# Nanobody substitutions against a Tlp homolog

The target was a Tlp protein homolog from Eubacteriales, possibly represented by a single domain. Its binding site lay on helices that mixed hydrophobic and acidic side chains. The binder was a 119-residue nanobody (VHH), and both chains were numbered sequentially. All structures and binding effects were computed, and none was measured experimentally.

Target sequence: MKNKPDDRTNNAARIQHNITNTIENIHRADEMIEETSDDNMRRTLEEKNKRREEALKGMKSEMKDETIARENGYK

Starting nanobody: QVQLVESGGGLVQAGGSLRLSCTASGRTDSINRMAWFRQAPGKEREFLATVYWSDGTTYYMDSVKGRFTISRDKGKNTVYLQMDSLKPEDTAVYYCTAREQGYGATTYWGQGTQVTVSS

Here is the predicted structure of the unmutated complex.
Amino acid sequence: MKNKPDDRTNNAARIQHNITNTIENIHRADEMIEETSDDNMRRTLEEKNKRREEALKGMKSEMKDETIARENGYK
Amino acid sequence: QVQLVESGGGLVQAGGSLRLSCTASGRTDSINRMAWFRQAPGKEREFLATVYWSDGTTYYMDSVKGRFTISRDKGKNTVYLQMDSLKPEDTAVYYCTAREQGYGATTYWGQGTQVTVSS
Repeated sequence: MKNKPDDRTNNAARIQHNITNTIENIHRADEMIEETSDDNMRRTLEEKNKRREEALKGMKSEMKDETIARENGYK
Repeated sequence: QVQLVESGGGLVQAGGSLRLSCTASGRTDSINRMAWFRQAPGKEREFLATVYWSDGTTYYMDSVKGRFTISRDKGKNTVYLQMDSLKPEDTAVYYCTAREQGYGATTYWGQGTQVTVSS
């Protein structure tokens, strides 16, 4: 049974966990970029980090919306 | 092309507080984010916190969340790390970094500042 509803709208803790994992991955990749002399690997890691930064923006916006909903009546 | 100068390290008692500063100079208009790392002897460098330069958004690792606060002052090109409730395991060399925007970007590192927390 793999078609359960997506509960992302109600889970601030889940959103925060995903944010933390993503920022950790960004900085782990920065360390690898600094250490490597392989241009292909560096480019791949930079592209992944660009996508991760876009994802962070989305998750941060989702977290802001969750906070506003709590303040407006879902305490 | 970007120089980072850290200050504020030193010796402090467990439970105490310390504020690190890092001032960027040179071509600072290309900075995307600044961050703090630390490295204890014999351990790998550990990412702690970052601030995105344009909008001031901050992110923290769980190990320091709630105890450390990263902030920035764009007018002074300075990032801060306020460290509260310090523990002996926070003893390390603390490094400030600046990551440039764009592909082929360079990460700039400061020389590091020693923080020693005595029990």

Substitutions were made in the binder, and each mutant was compared with the current lead, initially the starting design.

## Thr50 to Ser and Tyr59 to Ser

Judged against the current lead, this mutant's predicted hold on the target was far looser. In CDR2, Thr50 had packed against target Ile23, and Tyr59 against target Ile19, Ile23 and Leu56. The mutant could not be placed reliably. Serine lacks both the methyl group and the ring, so this hydrophobic patch probably lost cover.

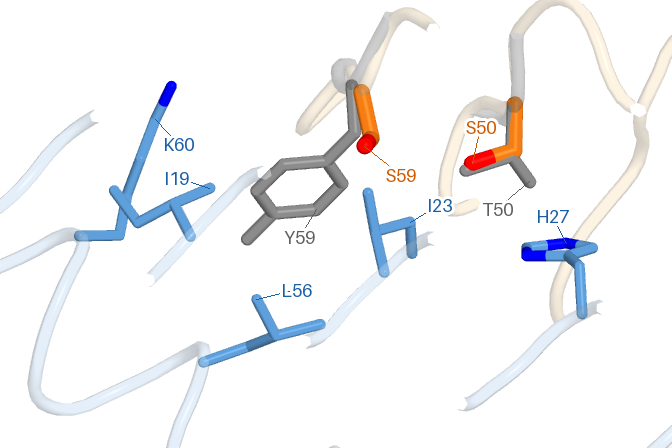
Thr50 to Ser and Tyr59 to Ser on the earlier pose near target Ile19, Ile23 and Leu56, with old side chains gray, new ones orange and target residues blue. These views use one predicted model apiece and draw its polar contacts as dashes; a bond that most other predictions lack is treated as absent in the text.

## Tyr52 to His and Tyr103 to Arg

With these substitutions, the binder was predicted to grip the target much worse. Tyr52 in CDR2 had packed against and hydrogen-bonded to target Glu53, while Tyr103 in CDR3 had rested on target Glu46 and Glu47. No dependable pose emerged, although arginine might have been expected to complement those glutamates.

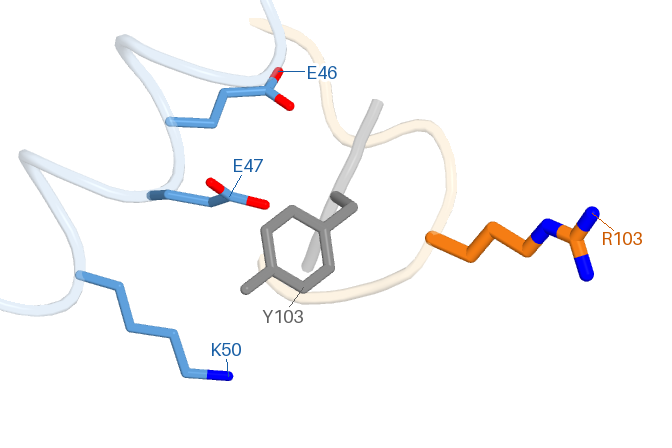
Tyr103 to Arg on the earlier pose, beside target Glu46, Glu47 and Lys50.

## Arg33 to Asn and Ala35 to Leu

Predicted binding moved downward with this CDR1 pair. Arg33 had formed salt bridges with target Asp30 and Glu53, and Ala35 had only grazed target His27. The new contacts were unresolved, but neutral asparagine could not have kept the charge pairing, and leucine may have crowded the interface.

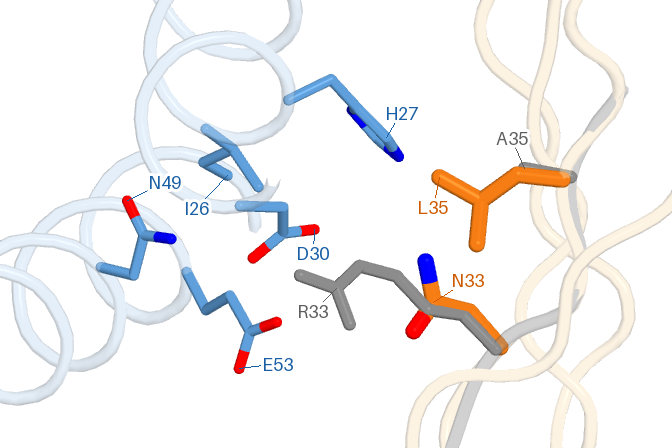
Arg33 to Asn and Ala35 to Leu on the earlier pose, near target His27, Asp30 and Glu53.

## Ala35 to Arg and Ala105 to Ser

The computed effect of this change was a looser hold. Ala35 had lightly touched target His27, as Ala105 in CDR3 had target Glu46. The mutant lacked a trustworthy pose. Both leucine and arginine at 35 had accompanied losses, suggesting limited room, though neither was tested alone.

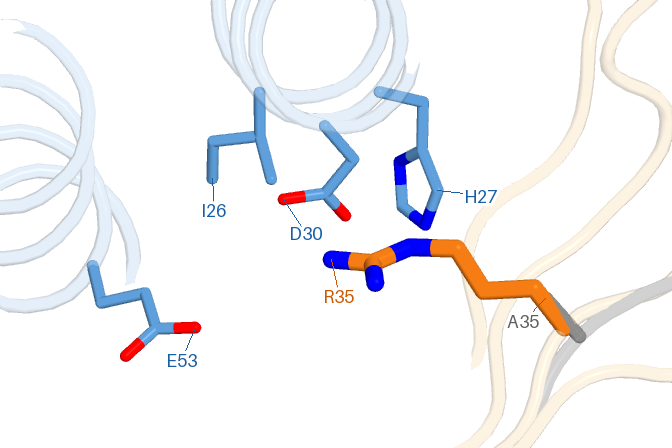
Ala35 to Arg on the earlier pose, near target Ile26, His27 and Asp30.

## Arg99 to Lys and Tyr103 to Glu

Set against the current lead, this CDR3 mutant was a weaker predicted binder. Arg99 had made marginal contact with target Asp30, Ile33 and Glu46. Its lysine replacement preserved the charge, whereas glutamate at 103 brought an acid to where tyrosine had met target Glu46 and Glu47. Repulsion was plausible, but the pose was too uncertain to show it.

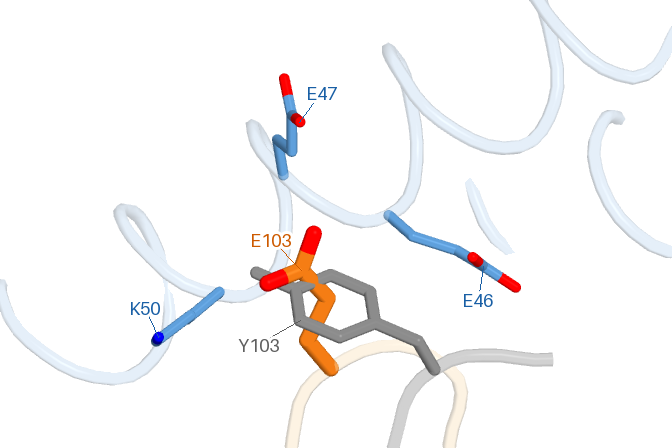
Tyr103 to Glu beside target Glu46, Glu47 and Lys50.

## Thr50 to Val and Gly104 to Ile

Modelled binding deteriorated after these substitutions. Thr50 had contacted target Ile23, and the backbone of Gly104 in CDR3 had hydrogen-bonded to target Glu46. No convincing complex was obtained. Valine resembles threonine in shape, but branched isoleucine may have denied the loop a conformation open to glycine.

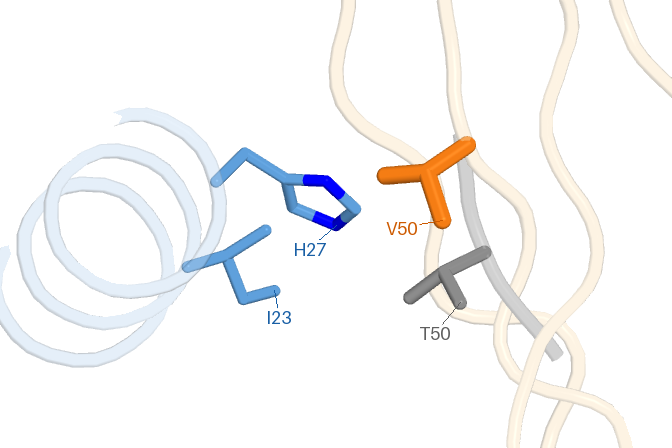
Thr50 to Val beside target Ile23 and His27.

## Tyr59 to Gly and Tyr103 to His

This mutant's predicted hold was looser than the current lead's. Glycine removed the side chain that had covered target Ile19, Ile23 and Leu56, and histidine put a smaller ring at the position facing target Glu46 and Glu47. With the pose undetermined, lost hydrophobic packing remained only a likely explanation.

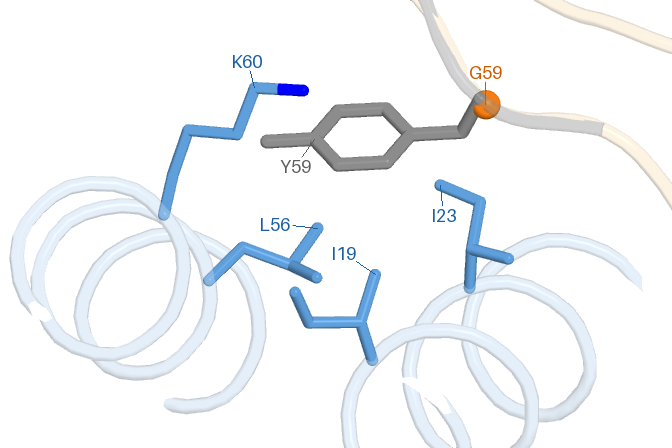
Tyr59 to Gly on the earlier pose, near target Ile19, Ile23 and Leu56.

## Tyr52 to Arg and Ala105 to Tyr

Carrying this pair, the binder was expected to grip the target far less well. Arginine replaced the ring that had lain against target Glu53, and tyrosine added bulk where alanine had just reached target Glu46. The binder found no reliable placement, so there was no evidence that arginine paired with the glutamate.

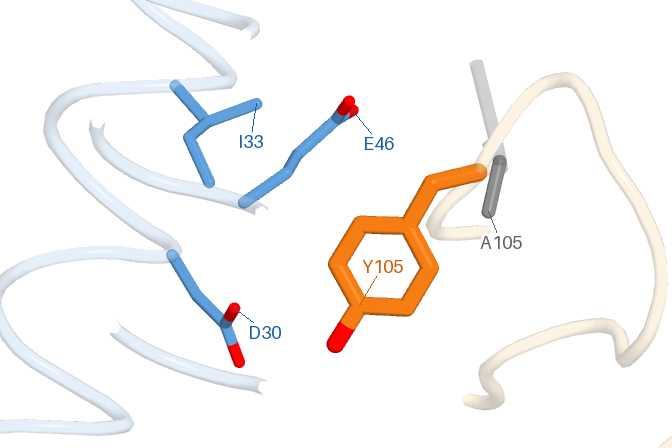
Ala105 to Tyr on the earlier pose, near target Asp30, Ile33 and Glu46.

## Asn32 to Lys and Tyr52 to His

Predicted binding went sharply downward. Asn32 in CDR1 and Tyr52 had each hydrogen-bonded to target Glu53. Lysine and histidine can also donate hydrogen bonds, yet no credible pose resulted. Histidine at 52 had again accompanied a large loss, perhaps because it offered less hydrophobic surface.

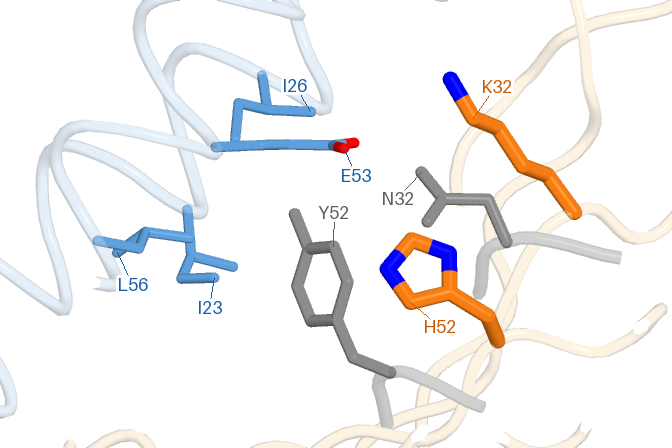
Asn32 to Lys and Tyr52 to His near target Ile23, Glu53 and Leu56.

## Arg33 to Gly and Tyr52 to Lys

This change loosened the computed hold greatly. It removed the arginine that had bridged target Asp30 and Glu53, along with the ring packed on that glutamate. The resulting contacts could not be established, but a flexible lysine apparently did not compensate for the combined loss.

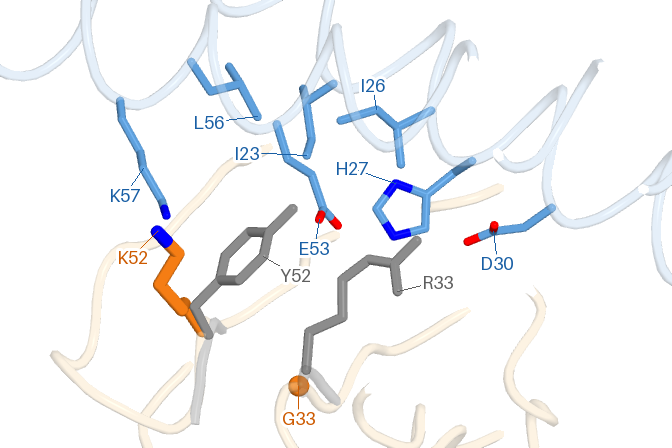
Arg33 to Gly and Tyr52 to Lys on the earlier pose, near target Asp30, Glu53 and Leu56.

## Asn32 to Leu and Tyr103 to Met

Relative to the current lead, this mutant was a stronger predicted binder. Leu32 gave up the hydrogen bond to target Glu53 and only brushed it, while Met103 kept the packing against target Glu46 and Glu47, whose carbon stems can accommodate a nonpolar neighbor. Elsewhere, framework Arg45 gained salt bridges to target Glu31 and Glu35, and Tyr52 reached target Leu56. These indirect gains may have explained the result. Both substitutions were carried forward.

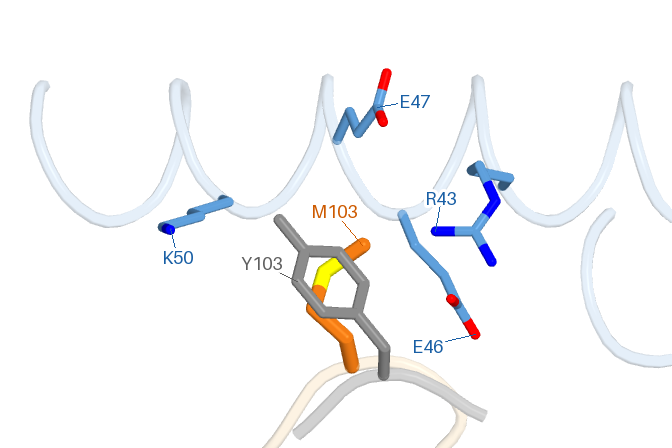
Tyr103 to Met beside target Arg43, Glu46, Glu47 and Lys50.

## Asp55 to Pro and Thr107 to Val

Modelled binding deteriorated markedly with this pair. Asp55 in CDR2 had grazed target Lys60, and Thr107 in CDR3 had packed on target Glu34 and formed a backbone hydrogen bond with it. The mutant had no well-defined pose. Proline may have distorted CDR2 while removing a complementary charge, and valine lacked threonine's hydroxyl.

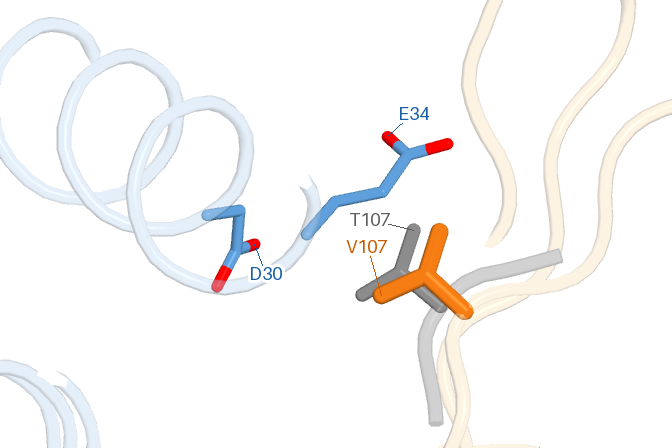
Thr107 to Val beside target Asp30 and Glu34.

## Tyr52 to Phe and Ser54 to Asp

Compared with the current lead, this CDR2 mutant had a firmer predicted hold. Tyr52 had bonded to target Glu53 and packed on it and Leu56. In a shifted pose, Phe52 instead lay against target Leu56 and Lys60, suggesting that the ring mattered more than its hydroxyl. Asp54, like the serine before it, made no persistent contact.

Binder Phe47 gained packing on target Thr20, and Tyr59 on target Gln16. Arg99 took over the salt bridge to target Asp30 from Arg33, while Phe37 lost contact with target Glu31 and Arg45 with target Glu35. This mutant became the current lead.

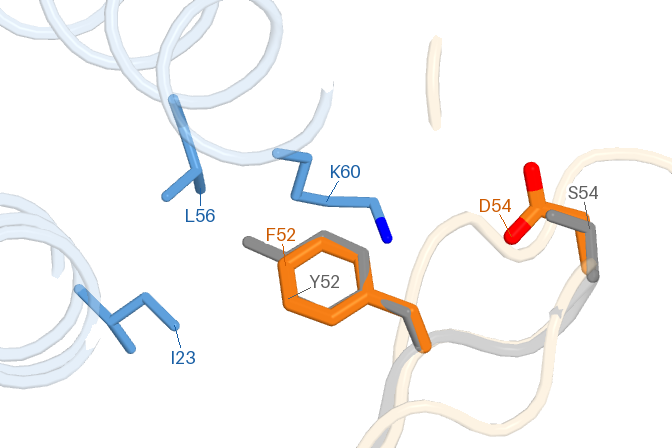
Tyr52 to Phe and Ser54 to Asp near target Ile23, Leu56 and Lys60, with the old binder laid onto the new pose.

## Arg33 to His and Arg99 to Lys

With these substitutions, the binder was predicted to grip the target better. His33 exchanged arginine's salt bridge to target Glu53 for a hydrogen bond and packed on target Ile23. Lys99 kept the bridge to target Asp30, lost that to Glu53 and packed on target Ile26. The more compact side chains may have suited this boundary between acidic and hydrophobic surfaces.

Binder Leu32 also settled against target Glu53, Phe52 reached target Ile19, and Thr97 hydrogen-bonded to target His27, although Thr57 lost its bond to target Lys60. Both substitutions were retained.

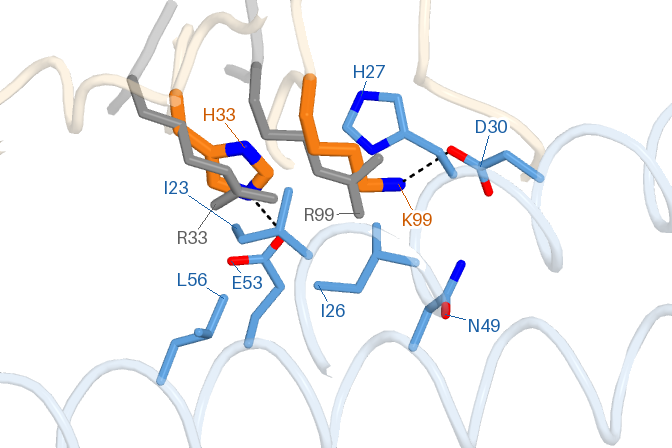
Arg33 to His and Arg99 to Lys near target Ile23, Ile26, Asp30 and Glu53.

## Met103 to Gly and Ala105 to Gly

The computed direction for binding was steeply downward. Met103 had by then only skimmed target Glu46, but Ala105 had packed against target Asp30, Ile33 and Glu34, and Gly105 kept no lasting contact. Gly103 formed a backbone hydrogen bond to target Glu53, and binder Glu44 paired with target Arg28. However, Leu32 lost its packing on target Glu53, and His33 its contacts with target Ile23 and Glu53. The glycines may have left CDR3 too flexible to support the interface.

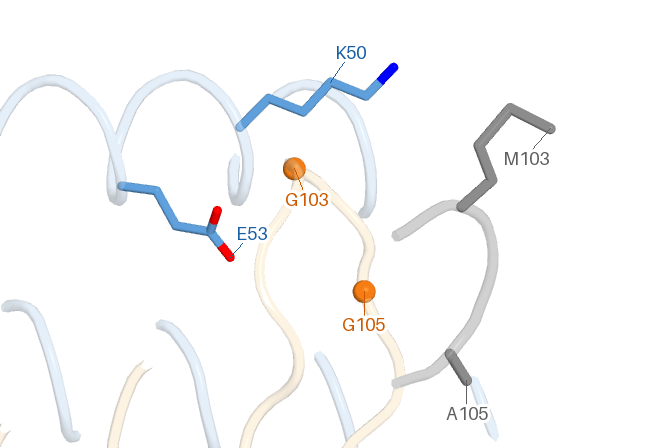
Met103 to Gly and Ala105 to Gly near target Lys50 and Glu53, with the old binder laid onto the new pose.

## Tyr59 to Arg and Thr106 to Ser

The predicted effect was a much looser hold. Tyr59 had packed on target Gln16, Ile19 and Met63, and Thr106 in CDR3 had made a backbone hydrogen bond to target Asp30. No pose was assigned with confidence. Serine could in principle keep that bond, whereas arginine seemed a poor match for the largely nonpolar patch.

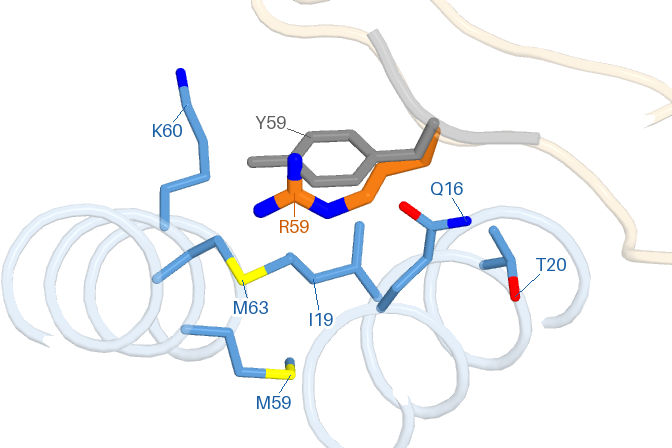
Tyr59 to Arg on the earlier pose, near target Gln16, Ile19 and Met63.

## His33 to Arg and Met103 to Asp

Against the current lead, this mutant was a far weaker predicted binder. Arg33 regained its salt bridge to target Glu53 but lacked histidine's packing on target Ile23. Asp103 grazed target Lys50, whereas methionine had grazed Glu46. Binder Leu32, Phe47 and Thr97 lost contacts with target Glu53, Glu24 and His27, respectively. Either arginine's bulk or an acid near the target's glutamates could have been responsible.

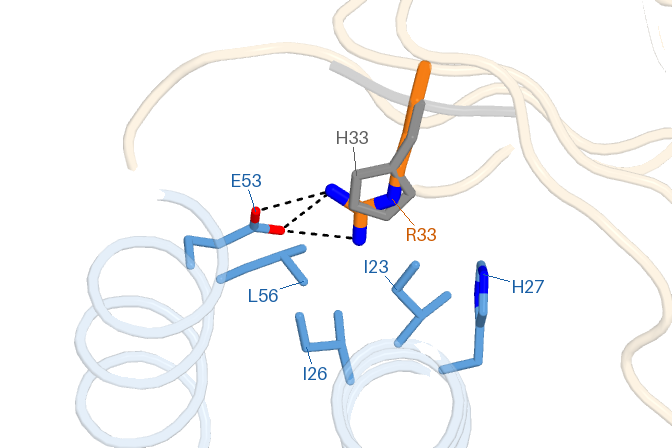
His33 to Arg near target Ile23, Ile26 and Glu53.

## Thr57 to Val and Gly104 to Tyr

Predicted binding deteriorated severely after this pair. Thr57 in CDR2 had made only slight contact with target Lys60, while the Gly104 backbone had bonded to target Glu46. The mutant's placement was unreliable. Like isoleucine, tyrosine at 104 may have disrupted a loop shape that depended on glycine.

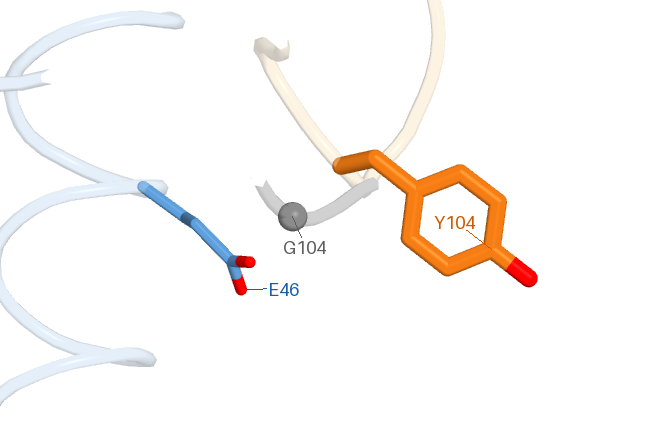
Gly104 to Tyr beside target Glu46.

## The final design and the target's preferences

The best design combined Asn32 to Leu, Arg33 to His, Tyr52 to Phe, Ser54 to Asp, Arg99 to Lys and Tyr103 to Met. It was predicted to bind far better than the starting nanobody, with a moderately confident interface.

Final nanobody: QVQLVESGGGLVQAGGSLRLSCTASGRTDSILHMAWFRQAPGKEREFLATVFWDDGTTYYMDSVKGRFTISRDKGKNTVYLQMDSLKPEDTAVYYCTAKEQGMGATTYWGQGTQVTVSS

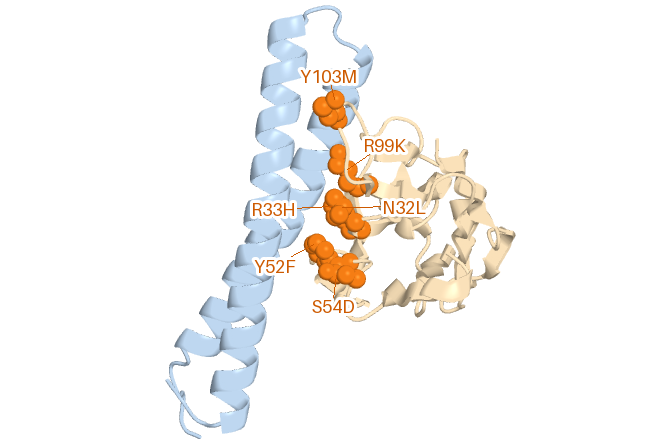
The final complex, with the target pale blue, the binder pale orange and side chains that differ from the start as orange spheres.

Because substitutions were paired, individual preferences remained inferences. The predictions favored aromatic cover for the target's hydrophobic face: binder Phe52 on Ile19, Ile23, Leu56 and Lys60, and binder Tyr59 on Gln16, Ile19 and Met63. Binder Phe47 and Thr50 added packing on target Ile23, while framework Phe37 and Trp109 met target His27.

At the polar margins, they favored binder His33 and Lys99, which combined packing with bonds to target Glu53 and Asp30, respectively, and nonpolar residues at binder positions 32 and 103. In the final model, binder Asp54 and Asp55 paired with target Lys60, and binder Arg45 with target Glu31. CDR3 fared best with Gly104 and Ala105 kept small, and with Thr106 and Thr107 bonding to target Asp30.

The predictions argued against histidine, lysine or arginine at binder position 52, loss of the ring at 59, bulk at 35 or 104, acids at 103, and glycines together at 103 and 105. Although the site was rich in acids, they favored close packing with well-placed charges over simply adding positive charge.